The starting design is a 73-residue helical minibinder modelled against an HTH MarR-type domain-containing protein.

Target sequence: MSLSSLNTHLGYWLRYVSNHVSHAFAQKVEARGVTVAEWVVLRDLFDVEAIGPSRLSERLGLTRGAITKLADRLLVKGLIVRTANPDDARAHSLSLTEAGRALVPDLAADADANDAAFFGHLTADERAQIEGLLKGIVARRKLKAVPVD

Starting binder sequence: GLTPGQQALWYQAGPDFFRFAMSLRARADAVEAADDDDEDDRLAEIDALFDRYLDAHESSKSTDEFRAWLQQQ

In silico complex, binder last:
């Protein structure tokens, strides 16, 4: 008896494709001058006029310090501004600059194009079958969010 | 379950970033719960780790380079 070749496992191919999808997206985002972590902050800011760092920390699940570090990087890039709260000098809000607000739709289009680059050749039936099979595994095994340990 | 924002971190920023960020969140929560005299210093150490992570991630040419750096930490 010989051991199975690892590339006979569906998990092998799922990881192969997933890793390349993520890598390609990061490259597209970096080509526009931001990191994927910065993109997630920008994306979250797009739907609000302004938001406090503590509220953004709650929405993303990041520490307040992490929000500060990401905001500092985006501020240097001219993509966000901090506005002091006139009623509370220790409070401030974050909002997109004109440049930041213009960039978000471009990055969103990059995300869509990235998905299409890997899966856009699939027929409607193939896409529905793959999605159904994957979601079926999630439901059957009662998988929760990504394992974090 | 993940919040919509956490889903964006996990999916679009990636599972390595998400795992690291959530581990730091858990450590920061524990530091704040302890309410020790050195809380500010311990939170600053956590913030410095996050900053180093961001710098290392931006300087890496590939996911493999970044993962190798992460293993050294």
């Amino acid at each position: 008896m010989s051991l199975s070749s690892l590339n006979t496992h569906l998990g092998y191919w799922l990881r192969y494709v997933s890793n390349h999808v993520s890598h390609a997206f990061a490259q597209k985002v970096e080509a526009r001058g931001v990191t994927v972590a910065e993109w997630v902050v920008l994306r979250d800011l797009f739907d609000v006029e302004a938001i406090g760092p503590s509220r953004l920390s709650e929405r993303l699940g990041l520490t307040r310090g992490a929000i500060t570090k990401l905001a500092d990087r985006l501020l240097v890039k001219g993509l966000i501004v901090r506005t002091a709260n006139p009623d509370d000098a220790r409070a401030h809000s974050l909002s997109l600059t004109e440049a930041g607000r213009a960039l978000v739709p471009d990055l969103a289009a990059d995300a869509d194009a990235n998905d299409a680059a890997f899966f856009g050749h699939l027929t409607a039936d193939e896409r529905a079958q793959i999605e159904g099979l994957l979601k079926g595994i999630v439901a059957r095994r009662k998988l929760k969010a990504v394992p974090v340990d | 379950g993940l919040t919509p924002g956490q889903q964006a971190l996990w999916y679009q920023a990636g599972p390595d970033f998400f795992r690291f960020a959530m581990s730091l969140r858990a450590r920061a929560d524990a530091v704040e719960a302890a309410d020790d005299d050195d809380e500010d210093d311990r939170l600053a150490e956590i913030d410095a780790l996050f900053d180093r992570y961001l710098d290392a991630h931006e300087s890496s040419k590939s996911t493999d380079e970044f993962r190798a750096w992460l293993q050294q930490q």

Binder helix 1 lays L9, Q12 and A13 against a largely hydrophobic patch formed by target F25, V36, W39, V40, L60 and L62. From helix 2, binder R25 and E32 reach the target stretch from G61 to R64, while helix 3 brings nonpolar and acidic side chains to target A66, K69, L70 and R73. All structures and outcomes here are computed predictions, and none is a laboratory measurement. Each mutant is built on and compared with the baseline, the best design up to that point. Substitutions always refer to the binder.

The first mutant is L2V+A8P+H57F+E58A. Binder L2 rests on target A145, A8 grazes target V40 and R43, and H57 has no consistent partner. Binder E58 lies against target T35 and pairs with R73, close to the like-charged E38. The mutant is predicted to bind far more weakly, and no reliable pose emerges. A proline inside helix 1 and the loss of a salt bridge are both plausible causes, but their effects cannot be separated.

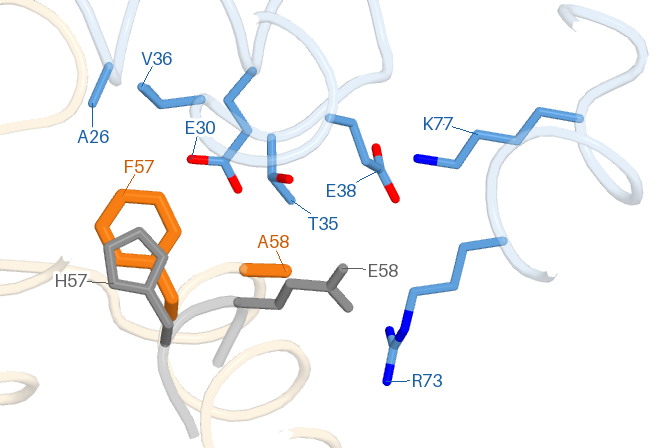
E58A and H57F near target T35, E38 and R73, with old side chains in gray, new ones in orange and target residues in blue. Only one of the repeated predictions is pictured each time, with dashes for its possible hydrogen bonds; only those that persist from model to model count as bonds in the text.

R25E reverses a charge in helix 2, where the arginine hydrogen-bonds to the backbone of target G61 and L62 and leans on T63. The modelled interaction gets much weaker, and the binder can no longer be placed with confidence. Arginine can donate hydrogen bonds to backbone carbonyls and glutamate cannot, which probably explains the loss.

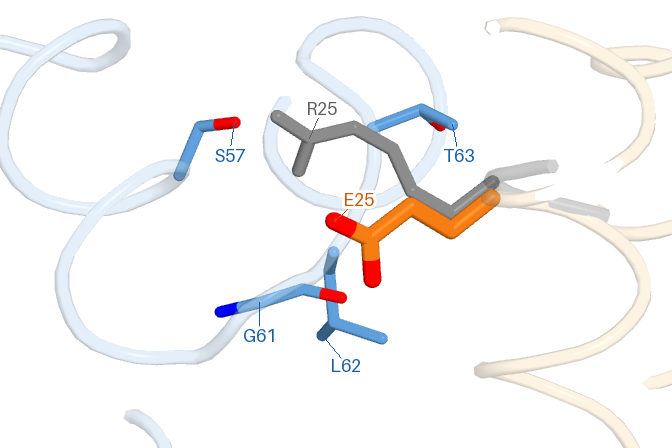
R25E beside target S57, G61, L62 and T63.

G5D adds an acidic side chain to helix 1, at a glycine that only brushes target V40, R59 and L60. This mutant underperforms in silico. The aspartate finds no lasting partner and the pose shifts: binder L9 leaves target L60 and L62, while binder L2 moves from target A145 to L60. The close approach of this helix may leave little room for a charged group.

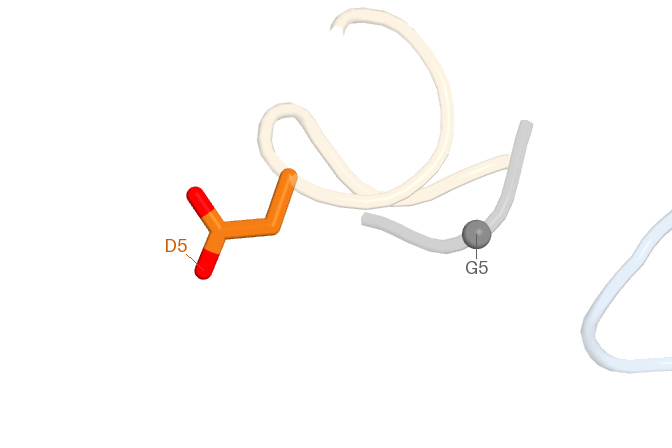
G5D, with the old binder laid onto the new pose and no target residue near enough to draw.

A13V enlarges a helix 1 residue that sits on target V36. The substitution is predicted to be advantageous and enters the baseline. Valine keeps the same partner, and its extra methyl groups probably fill the nonpolar space more fully. Elsewhere, binder Q6 gains target L60, and binder W10 trades packing on target V146 for a hydrogen bond to the A145 backbone.

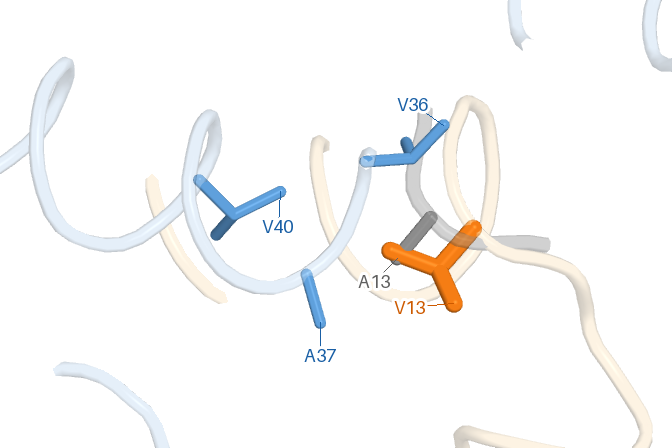
A13V with target V36, A37 and V40.

G5W+Q6S+R25H+D51Q alters three helices. Binder G5 is marginally in contact with target V40, D44 and L60, and Q6 lies on target L60. Binder R25 now hydrogen-bonds to target S57 and L62, and D51 forms a salt bridge with target K69. The combination is far inferior by the score and yields no dependable pose. Histidine likely lacks the reach of arginine, although the bulky tryptophan or either of the other substitutions could also be responsible.

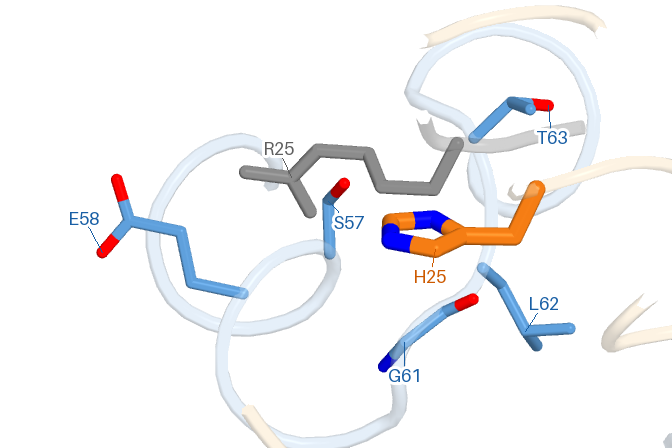
R25H near target S57, G61, L62 and T63.

In A28M+F50Y+E58T+K61E, the original A28 skims target T63 and F50 packs against target A66. Binder E58 engages target T35 and R73, and binder K61 has a backbone hydrogen bond with target H23. Predicted binding is much weaker, with no convincing placement of the binder. Threonine cannot keep the salt bridge to R73, and tyrosine brings a hydroxyl toward a nonpolar contact, but neither is tested alone.

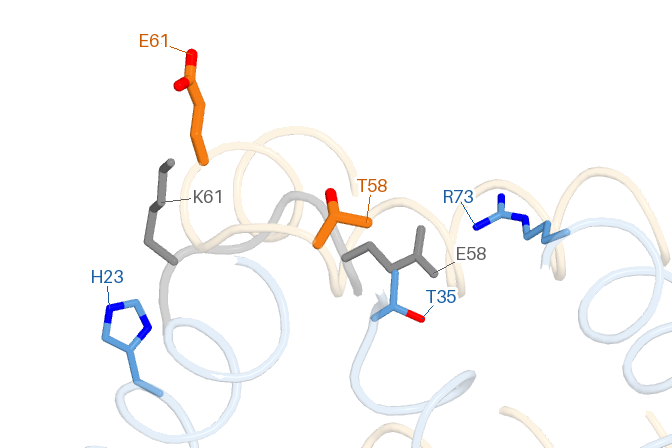
E58T and K61E with target H23, T35 and R73.

F18E replaces a helix 2 phenylalanine that rests on V146, near the target's C-terminus. It is predicted to be severely damaging, and the complex has no well-defined pose. A carboxylate is costly to remove from water and offers little to a valine, so this contact appears to need a hydrophobic side chain.

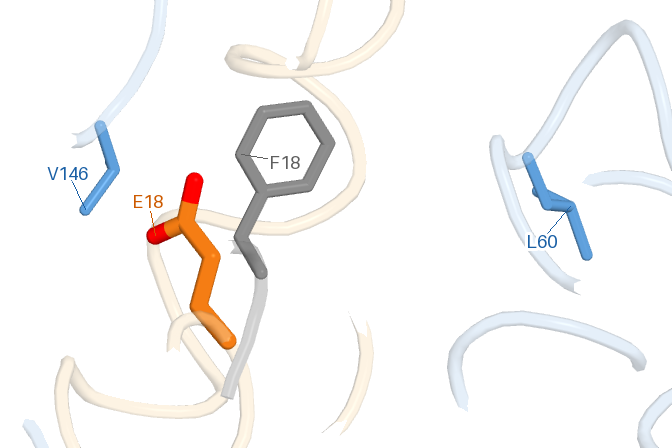
F18E beside target L60 and V146.

E32F exchanges the helix 2 glutamate that pairs with target R64 for an aromatic residue. The mutant underperforms the baseline in silico by a wide margin. Phenylalanine makes no persistent contact, and although binder W10 and F17 regain target V146 and A37, respectively, W10 loses target A145. The likely reason is that a salt bridge is given up with nothing at that position to replace it.

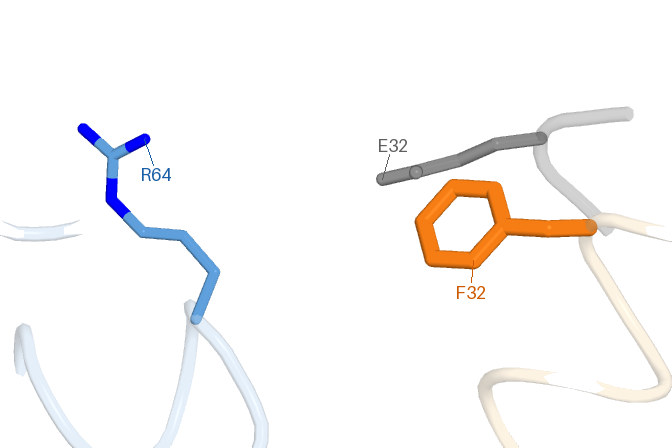
E32F next to target R64.

F50I keeps a hydrophobic residue in helix 3, where the phenylalanine ring covers target A66. The modelled interaction becomes far weaker, leaving the pose uncertain. Hydrophobicity alone seems insufficient: the shorter, β-branched isoleucine may fail to reproduce the reach and flat surface of the ring.

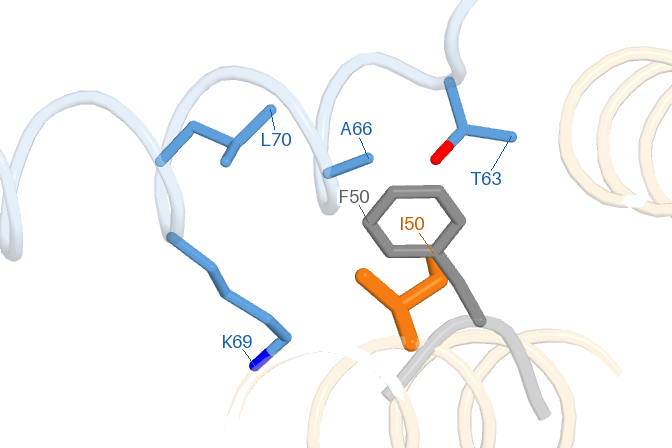
F50I among target T63, A66, K69 and L70.

Q12A+V13A+F17L+I46L includes a return to alanine at position 13, where valine sits on target V36. Binder Q12 lies against target F25 and W39 and hydrogen-bonds to the latter, while binder F17 and I46 only graze target A37 and T63, respectively. By the score this mutant is greatly inferior, and no trustworthy pose is found. Trimming two neighbors in helix 1 probably leaves the hydrophobic patch underfilled, though the two leucines may contribute.

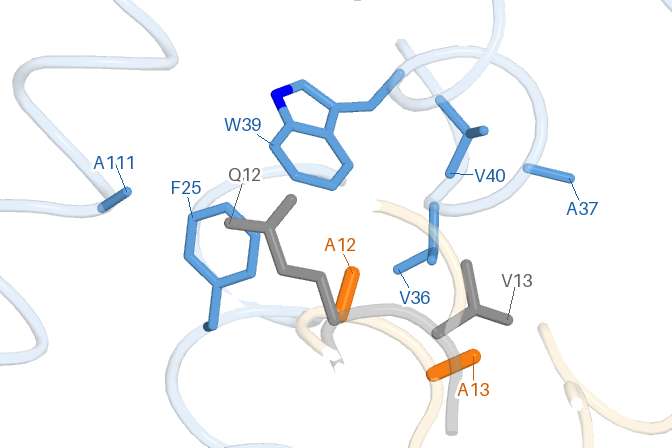
Q12A and V13A facing target F25, V36, A37, W39, V40 and A111.

P4S changes a proline at the start of helix 1 that is in faint contact with target R43. The substitution is predicted to be tolerated, with essentially no change, and the baseline keeps proline. Serine adds hydrogen bonding to R43, including through backbone. Such bonds at an exposed edge may do little more than replace those made with water.

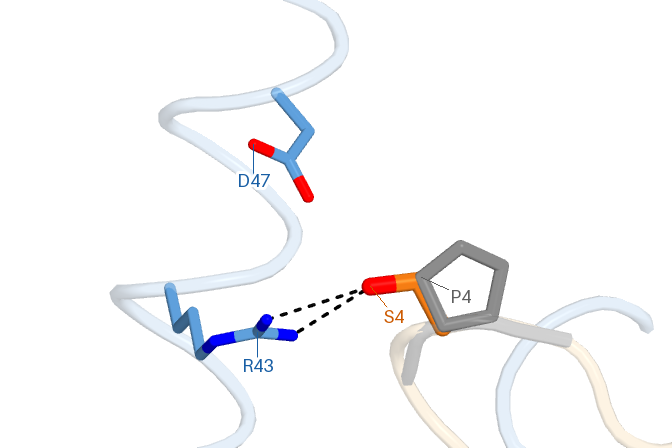
P4S near target R43 and D47.

I46K puts a positive charge in helix 3, at an isoleucine with only a glancing contact to target T63. The mutant is predicted to bind much more weakly and lacks a credible pose. So slight a contact does not explain the result. Isoleucine may support the binder's own core, or lysine may be unwelcome near target R64 and K69.

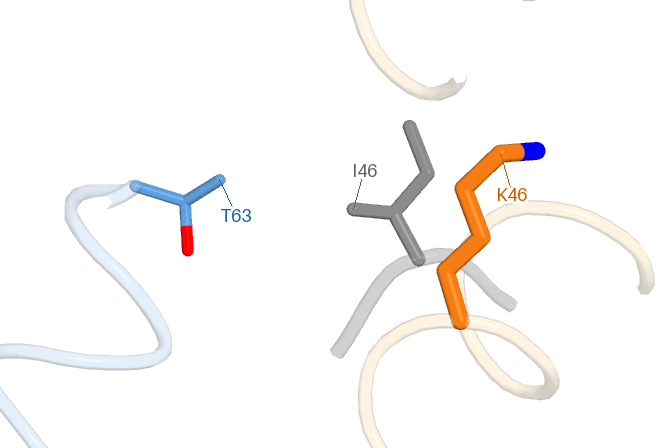
I46K beside target T63.

Q12F replaces the glutamine that packs against target F25 and W39 and hydrogen-bonds to W39. The modelled interaction gets stronger, and this mutant becomes the baseline. Phenylalanine retains both aromatic partners and also reaches target V40 and A111. Filling this nonpolar pocket apparently outweighs the lost hydrogen bond, as well as the packing lost between binder A8, L9 and L54 and target V40, L60 and R73, respectively.

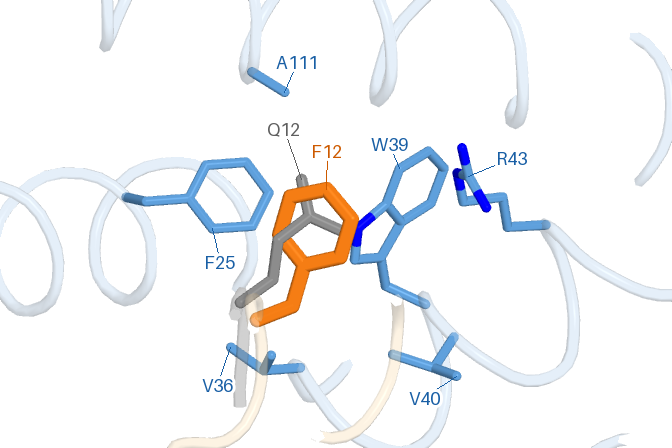
Q12F with target F25, V36, W39, V40, R43 and A111.

L54D introduces an acid in helix 3, in place of a leucine lying against target K69. It is predicted to be strongly damaging. This is despite aspartate keeping the K69 contact and forming a salt bridge with target R73, and binder D55 pairing with K69. Binder E58 loses its hydrogen bond to target T35. The new ion pairs probably fail to repay the loss of nonpolar surface and the crowding of another acid among binder D51, D55 and E58.

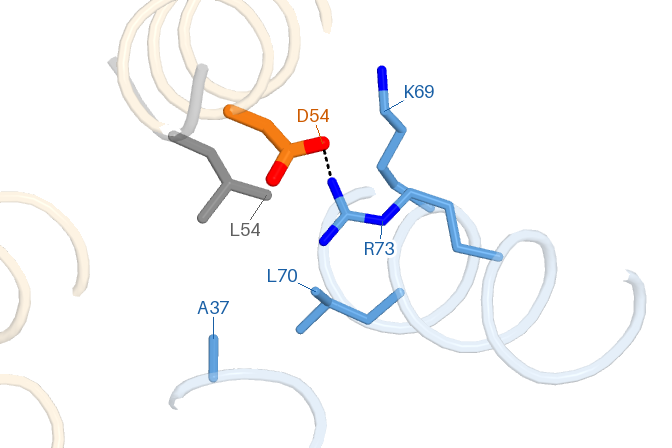
L54D among target A37, K69, L70 and R73.

V13L lengthens the helix 1 side chain that now contacts both target V36 and A37. The mutant is about level with the baseline by the score, so valine stays. Leucine has the same partners, while binder T63 and D64 gain hydrogen bonds to target N19 and binder Q6 loses target G61. The site seems to reward growth beyond alanine, with no further benefit past valine.

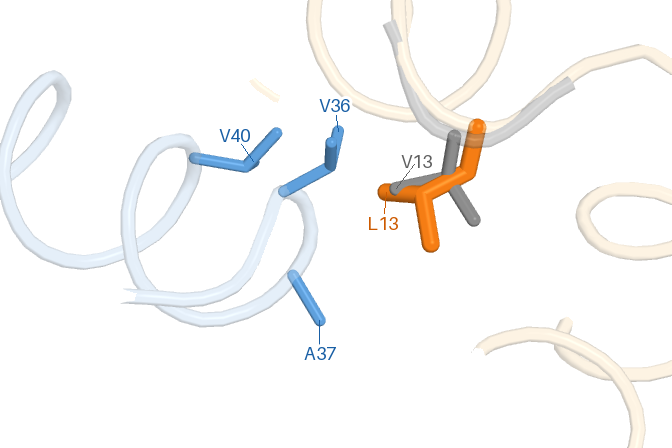
V13L with target V36, A37 and V40.

D36G+L49E+D55E+T63Q involves peripheral positions. Binder D36, in a loop, and L49, in helix 3, have no regular target partner, while D55 just reaches target K69 and T63, in helix 4, just reaches target N19. The mutant outperforms the baseline in silico, and all four substitutions are kept. Binder Q63 lightly touches target N19 and S22, binder D64 gains a hydrogen bond to N19, and the other three new residues make no stable target contact. These modest changes do not clearly explain the gain, and no single substitution can be credited.

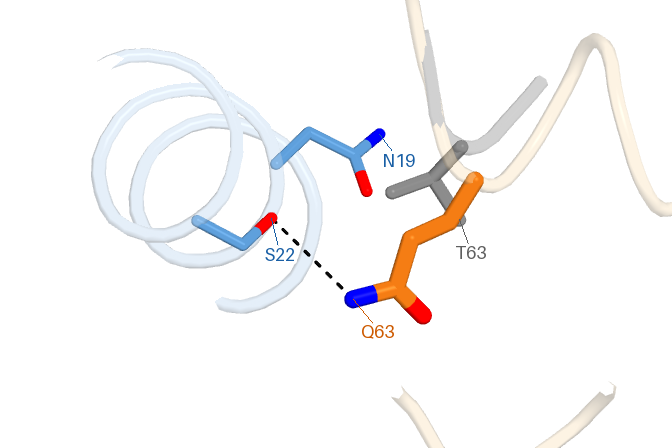
T63Q near target N19 and S22.

The best design overall therefore carries Q12F+A13V+D36G+L49E+D55E+T63Q. It is predicted to bind far more tightly than the starting design, with a confidently modelled interface.

Final binder sequence: GLTPGQQALWYFVGPDFFRFAMSLRARADAVEAADGDDEDDRLAEIDAEFDRYLEAHESSKSQDEFRAWLQQQ

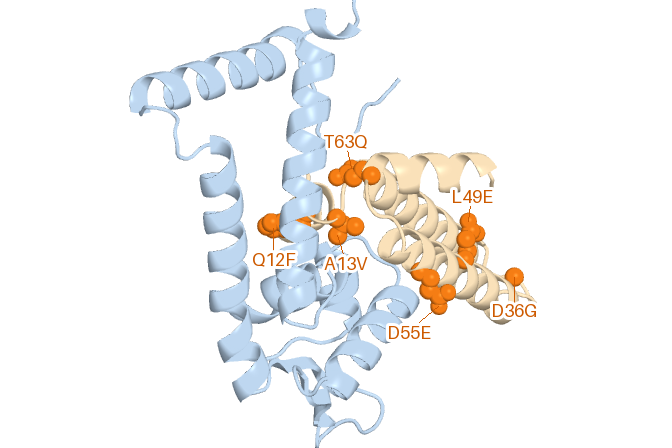
The whole final complex, with the target in pale blue, the binder in pale orange and side chains that differ from the start as orange spheres.

For this target, the predictions favor a hydrophobic face on helix 1, with phenylalanine at binder position 12 against target F25, W39, V40 and A111, and valine or leucine at 13 against target V36 and A37. They also favor keeping binder F18 on target V146, F50 on target A66 and K69, and L54 beside target K69 and R73. The polar anchors are binder R25, donating hydrogen bonds around target S57 and L62, and binder E32, paired with target R64. Binder D51 and E58 complement target K69 and R73, although they are changed only in combinations, so their individual importance is less certain.

The predictions disfavor acids at binder positions 5, 18, 25 and 54, lysine at 46, phenylalanine at 32 and isoleucine at 50. An added hydrogen bond or salt bridge does not by itself improve predicted binding, and the clearest gains come from fuller nonpolar packing on the target patch around V36 and W39.